A binding site made largely of loops, like this one on a bacterial protein tyrosine phosphatase, posed a mixed chemical problem. Greasy side chains lay among charged ones and exposed backbone, and a binder had to cover the former without stranding polar groups away from water. All structures and binding outcomes here were predicted by computer, and none was measured.

Target sequence: MKNLSFLVICTGNSCRSQMAEAYLRHFAKIHNLKASIFSAGIEAHGVNPKVIDTLSDDNIDISKHTSNTIDEYIKHDISHIITVCDHANENCPIFPKKTIKTHQNFYDPTKATGSEHEINEAFKKTRIQIKKFCENYINQFI

Starting minibinder, 65 residues with two helices at the interface: GPPIPSAADYELFLRLLERRRQRGPSLPNEDDPEERLFWRLYKLYYADLMRQNRERQRRRRQQQQ

Folding the sequences together gives this model.
């Protein structure tokens, strides 16, 4: 069994990478996959409260999550990097050890406008897309 | 502010990075001179990259006002 460590990266580590970290951890636990799972941003913008609420709707608790920059993880033995927005894909630093990279852009629901319902639906839509991606991603390692 | 890497610094960083990645899974001793040089150059590279990212984000915010 390999020592797997995953780092999910987005711009601010406030929304999409937080959702992805949570679902990667969720599916890894379901399949008894031994893995360390982290997320970070090019900047640290704090965890968006709507992300906490949106994940809670799917019984995922991230109340203890923090928002961190990539520099916290540079010296970690990261085996896999997942960028979840185009900006992060373009601006991710070269890591000291060779890593396997995957990129999948997701819509930034923090840009959504309209009624509170429309904004909540944008967060839910992104959550569902990220959940499916994370499920498929983890299945590669079972 | 923090020093900006020269072209020579960047070339050396990339050469050391490739050598590091070709060594396989065991890590060099922290006291190895090449290991210390690699991390010094990596810090310069990373700081410069993050400075560029902050400048791009600052310009974007000003343009949106």
């Amino acid at each position: 069994m390999k020592n797997l460590s995953f780092l999910v990266i987005c711009t601010g580590n406030s929304c999409r990478s937080q959702m992805a970290e949570a679902y990667l951890r969720h599916f890894a636990k379901i399949h008894n996959l031994k893995a360390s799972i982290f997320s970070a941003g090019i900047e640290a913008h704090g965890v968006n409260p709507k992300v906490i609420d949106t994940l809670s709707d799917d019984n995922i608790d991230i109340s203890k999550h923090t928002s961190n920059t990539i520099d916290e993880y540079i010296k970690h033995d990261i085996s896999h990097i997942i960028t979840v927005c185009d900006h992060a894909n373009e601006n991710c630093p070269i890591f000291p050890k060779k890593t396997i990279k995957t990129h999948q852009n997701f819509y930034d629901p923090t840009k959504a406008t309209g009624s509170e319902h429309e904004i909540n639906e944008a967060f839910k839509k992104t959550r569902i897309q990220i959940k499916k991606f994370c499920e498929n991603y983890i299945n590669q390692f079972i | 502010g923090p020093p900006i890497p020269s072209a020579a610094d960047y070339e050396l960083f990339l050469r050391l990075l490739e050598r590091r990645r070709q060594r396989g899974p065991s890590l060099p001793n922290e006291d190895d001179p090449e290991e210390r040089l690699f991390w010094r150059l990596y810090k310069l590279y990373y700081a410069d990259l993050m400075r560029q990212n902050r400048e791009r984000q600052r310009r974007r915010r000003q343009q949106q006002q």

Each trial was compared with the incumbent, the best design up to that point. When Leu17→Ala/Leu49→Val was introduced into the starting design, predicted binding held steady. In binder helix 1, alanine gave up leucine's contacts with target Ile94 and Pro96, while in helix 2 valine still reached target Pro93. New hydrogen bonds, including one from binder Arg20 to the target's Pro96 backbone, may have offset the losses. Neither swap was kept.

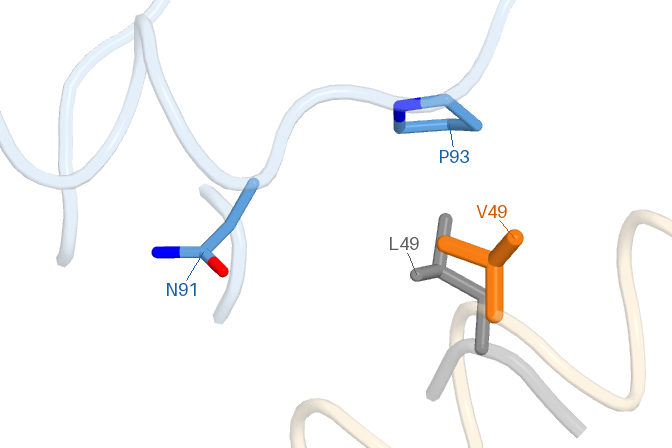
Leu49→Val near target Asn91 and Pro93, with the old side chain gray, the new one orange and target residues blue. Here and below, any dashes link polar atoms that lie close in one sampled model; the discussion ignores those that don't recur across predictions.

Once Gln57→Phe was in the sequence, predicted affinity was lower. This helix 2 glutamine had hydrogen-bonded to target His87, which a phenyl ring cannot do. The variant could not be placed reliably on the target, so that explanation remained tentative, and glutamine stayed.

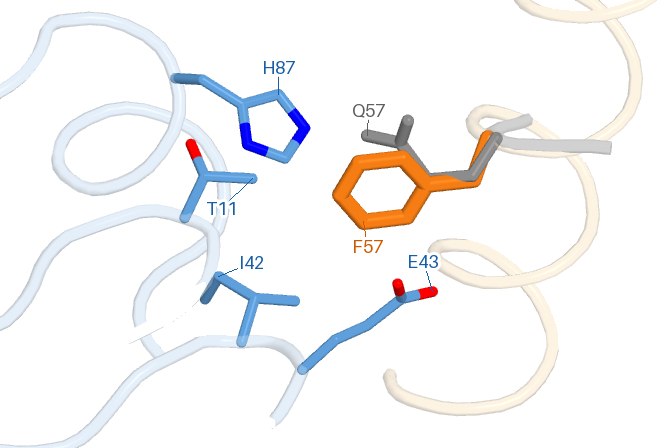
Gln57→Phe with target Thr11, Ile42, Glu43 and His87.

The Arg21→Gln variant was predicted to engage the target more strongly than the incumbent did, and replaced it. Both helix 1 residues hydrogen-bonded to the backbone of target Phe95 and lay against target Lys97 and Lys98, so the contacts alone did not explain the gain. Removing a positive charge beside the lysines plausibly relieved repulsion.

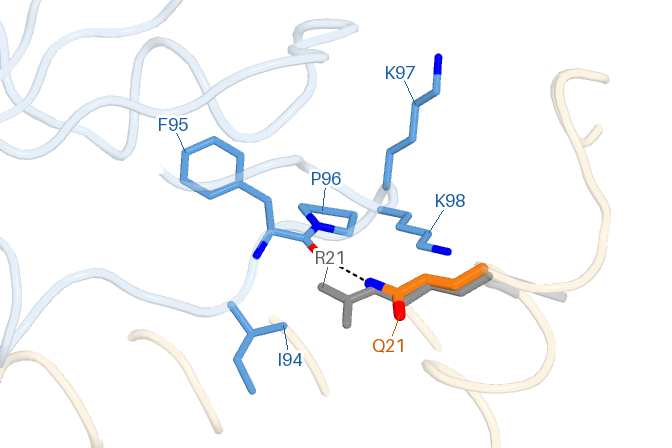
Arg21→Gln with target Phe95, Lys97 and Lys98.

Asn53→Tyr, set against the incumbent, gave stronger computed binding and was carried forward. In helix 2, asparagine had rested only on target Asn91. Tyrosine also reached target Ile42, Glu43 and His87, hydrogen-bonding to the latter two. A broad ring tipped with a hydroxyl seemed well suited to this partly greasy, partly polar patch.

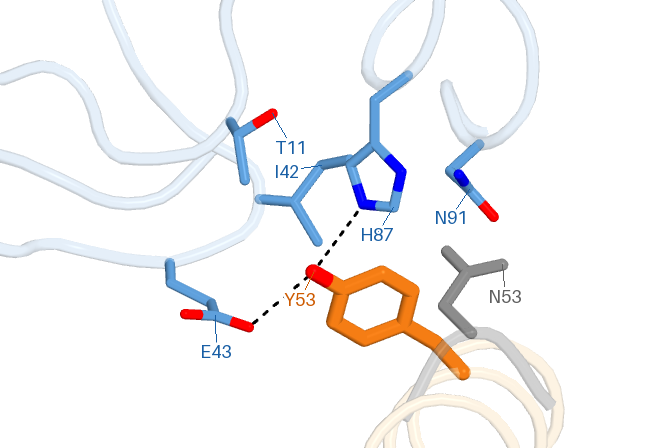
Asn53→Tyr with target Ile42, Glu43, His87 and Asn91.

Arg51→Gln was expected to leave the binder holding the target far less tightly, and was dropped. This helix 2 arginine had no persistent target contact, and the variant had no dependable docked arrangement, so contacts did not account for the loss. An indirect effect on the binder's fold or charge was possible.

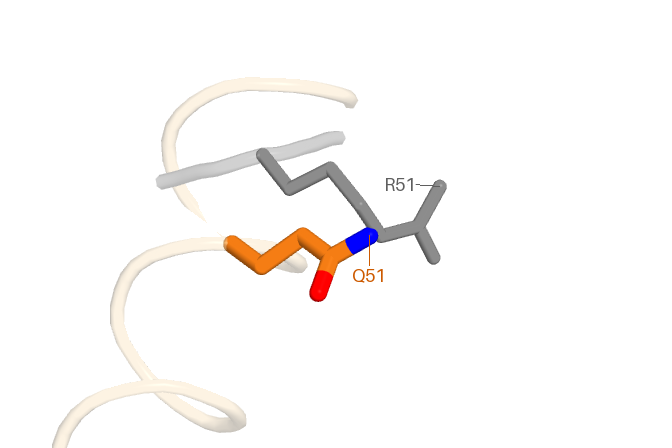
Arg51→Gln, with no target residue near enough to draw.

When Gln21→Glu was introduced, modelled binding stayed about level, and glutamine was retained. Glutamate remained against target Lys98 but lost target Lys97 and the hydrogen bond to the Phe95 backbone, while binder Arg20 gained one to the target's Pro96 backbone. A carboxylate cannot donate a hydrogen bond, though its attraction to the lysines may have compensated.

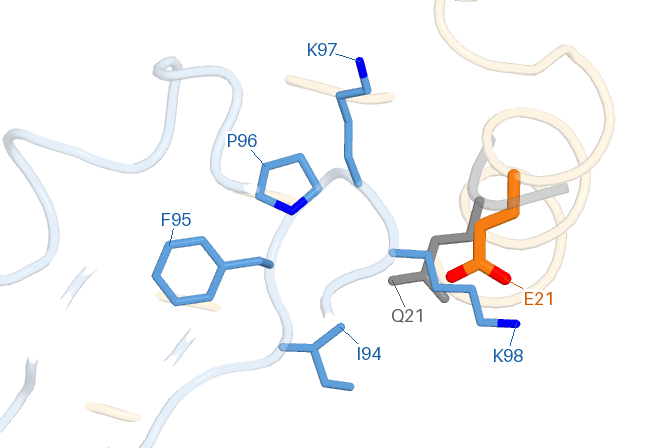
Gln21→Glu with target Phe95, Pro96, Lys97 and Lys98.

With Arg20→Phe/Tyr53→Ser in the sequence, predicted affinity was far lower, and both swaps were discarded. Phenylalanine only grazed target Pro96, where arginine had packed. Serine scarcely reached target Ile42, His87 and Asn91 and made none of tyrosine's hydrogen bonds. A new salt bridge from binder Glu30 to target Lys75 did not make up the difference. Losing the tyrosine ring was a likely cause, although the swaps were not separated.

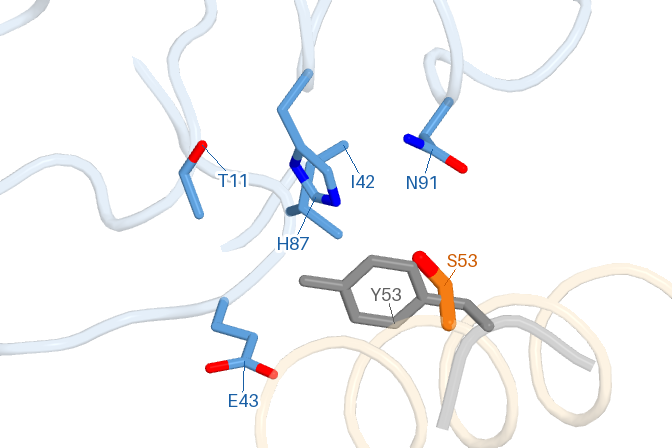
Tyr53→Ser with target Ile42, Glu43, His87 and Asn91.

The Tyr46→Phe/Met50→Ala variant was computed to engage the target far less strongly than the incumbent did, and was set aside. Without its hydroxyl, the helix 2 ring at position 46 lost a hydrogen bond to the target's Asp71 backbone and traded target Ile74 for Ile70. Alanine gave up methionine's contact with target Ile42. Binder Tyr53 also lost its hydrogen bond to target Glu43, suggesting that the disturbance spread along the helix.

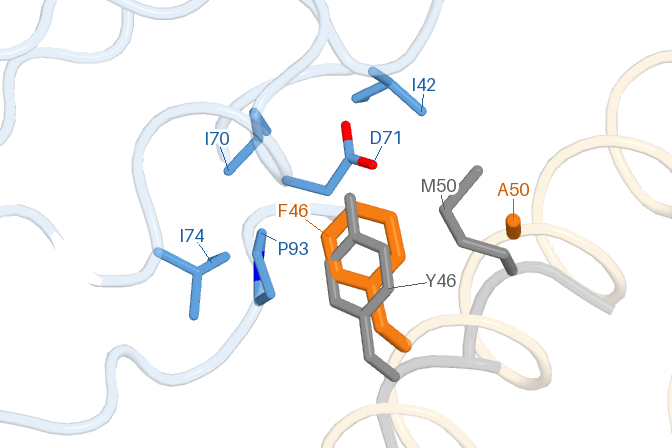
Tyr46→Phe/Met50→Ala with target Ile42, Ile70, Asp71, Ile74 and Pro93.

Gln21→Tyr/Leu49→Trp, compared with the incumbent, gave stronger predicted binding, and both swaps were adopted. Tyrosine preserved glutamine's hydrogen bond to the target's Phe95 backbone and its contacts with the lysines. Tryptophan extended leucine's footprint from target Pro93 to Ile42, Asn91 and Cys92, while binder Met50 let go of Ile42. Binder Arg20 also bonded to the target's Pro96 backbone. Wider coverage may have helped, but neither swap could be credited alone.

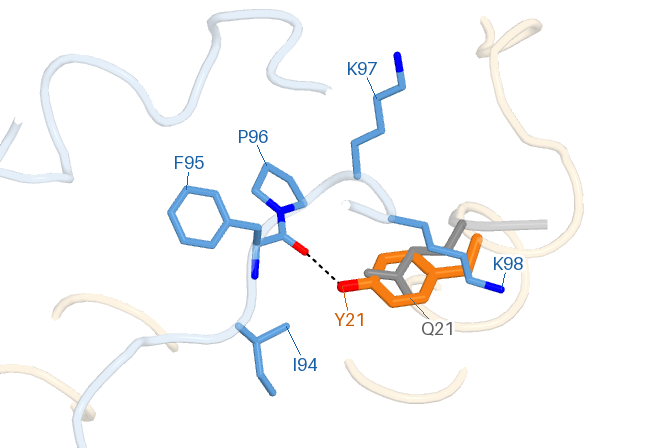
Gln21→Tyr with target Phe95, Pro96, Lys97 and Lys98.

Leu17→Asp/Arg60→His was predicted to leave the binder far more loosely bound, and was not kept. Aspartate merely brushed target Ile94 and Pro96, which leucine had covered, and histidine lost arginine's faint contacts with target His87 and Asn91. Binder Tyr21 and Tyr53 also lost hydrogen bonds. The cost of placing a charge against nonpolar surface was a reasonable suspect, though position 60 could have contributed.

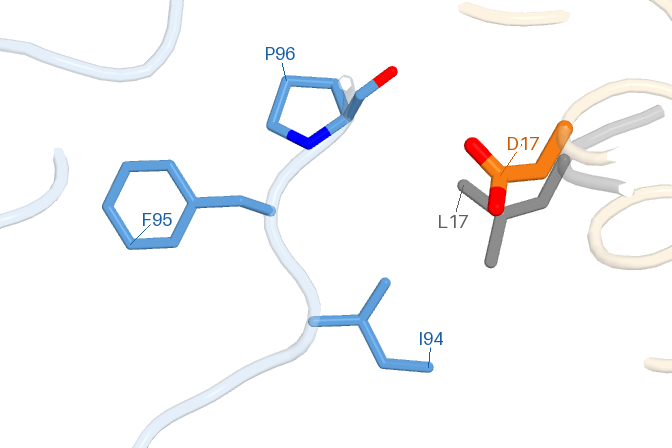
Leu17→Asp with target Ile94, Phe95 and Pro96.

When Gln22→Ala was introduced, computed binding held steady and the incumbent stood. Neither residue at this helix 1 position made lasting contact with the target, so there was presumably little to lose.

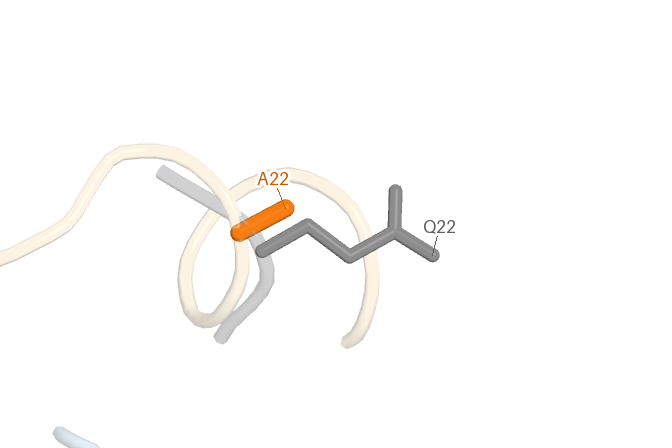
Gln22→Ala, with no target residue within drawing distance.

Once Tyr45→Arg was in place, predicted affinity was lower, so tyrosine stayed. From helix 2 it had both leaned on target Ile94 and hydrogen-bonded to that residue's backbone. Arginine held neither contact, perhaps because a flexible, charged chain was better accommodated in water.

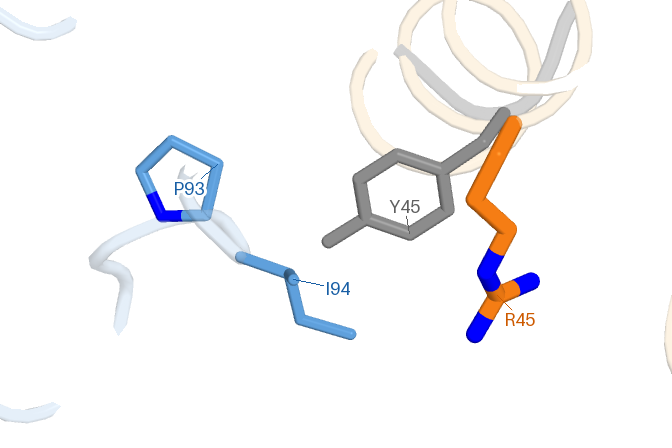
Tyr45→Arg with target Pro93 and Ile94.

The Leu17→Ile variant was modelled as engaging the target about as strongly as the incumbent did, and leucine was retained. Both isomers covered target Ile94 and Pro96, although binder Tyr53 lost its hydrogen bond to target Glu43 in the variant. The exact shape of the nonpolar side chain appeared to matter little.

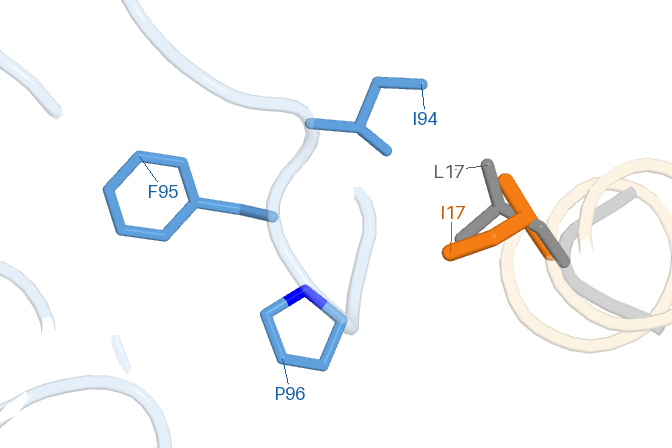
Leu17→Ile with target Ile94, Phe95 and Pro96.

Pro25→Ile/Trp49→His, weighed against the incumbent, gave stronger predicted binding and took its place. Histidine covered less than tryptophan but kept target Pro93 and added a hydrogen bond to the target's Asn91 backbone. In the binder's loop, isoleucine lightly touched target Pro96 and Lys97, where proline had made no stable contact. Binder Ser26, Pro28 and Met50 also settled against target Lys97, Lys75 and Ile42, respectively. The gain could have come from the new bond, a repositioned loop or both.

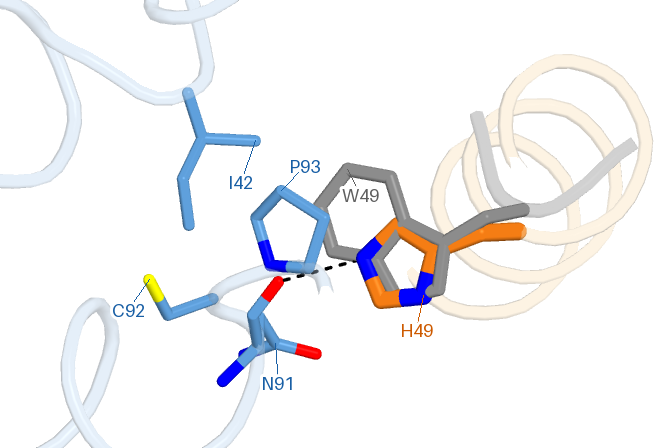
Trp49→His with target Ile42, Asn91, Cys92 and Pro93.

Tyr46→Arg was expected to leave the binder about as tightly bound, and was not adopted. Arginine replaced the hydrogen bond to the target's Asp71 backbone with a salt bridge to the same residue, keeping target Pro93 but losing Ile74. One way of engaging the aspartate apparently substituted for another.

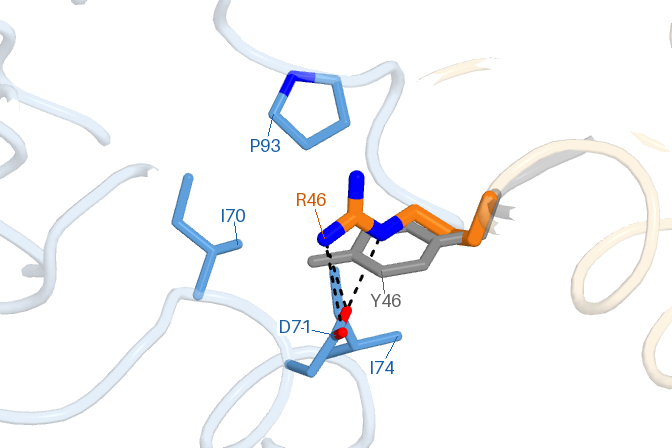
Tyr46→Arg with target Asp71, Ile74 and Pro93.

When Tyr42→Leu/Gln57→Ser was introduced, predicted binding declined, and the incumbent remained. In helix 2, leucine kept target Pro96 but lost tyrosine's contact with target Ile74 and its hydrogen bond to the Ile94 backbone. Serine gave up only marginal contacts with target Glu43 and His87, and binder Tyr46 lost its bond to the target's Asp71 backbone. The contacts pointed toward position 42 without isolating it.

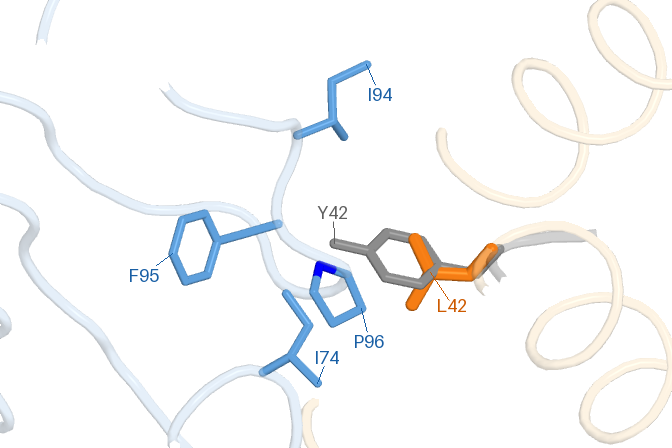
Tyr42→Leu with target Ile74, Ile94, Phe95 and Pro96.

The best design overall carried Arg21→Tyr/Pro25→Ile/Leu49→His/Asn53→Tyr. Its predicted binding was far better than that of the start, and its interface was modelled with confidence.

Final sequence: GPPIPSAADYELFLRLLERRYQRGISLPNEDDPEERLFWRLYKLYYADHMRQYRERQRRRRQQQQ

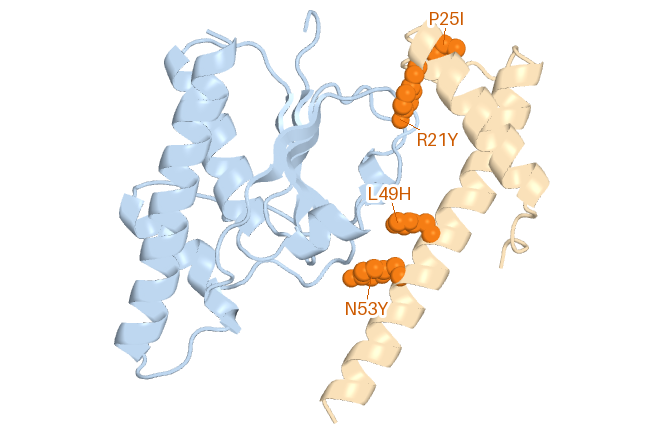
The whole final complex, with the target pale blue, the binder pale orange and side chains that differ from the start as orange spheres.

Taken together, the predictions favored side chains that covered the target's loop from Asn91 to Lys98 while hydrogen-bonding to its backbone. Binder Tyr42 and Tyr45 bonded to target Ile94, Tyr21 to Phe95, His49 to Asn91 and Arg20 to Pro96, with binder Leu17, Phe38 and Trp39 supplying nonpolar cover around that proline. On the flanks, they favored tyrosine at binder position 53, long enough to reach target Glu43 and His87, and tyrosine or arginine at 46 to engage target Asp71. Neutral hydrogen-bond donors served well at 21, where glutamate was also tolerated, while histidine at 49 was supported only together with isoleucine at 25.

The predictions disfavored arginine at binder positions 21 and 45, phenylalanine at 57, and glutamine in place of Arg51, despite that residue's lack of steady contact. On the weaker evidence of paired swaps, they also argued against a negative charge at 17 and against trading the tyrosines at 42, 46 and 53 for side chains too short or too nonpolar to keep their hydrogen bonds.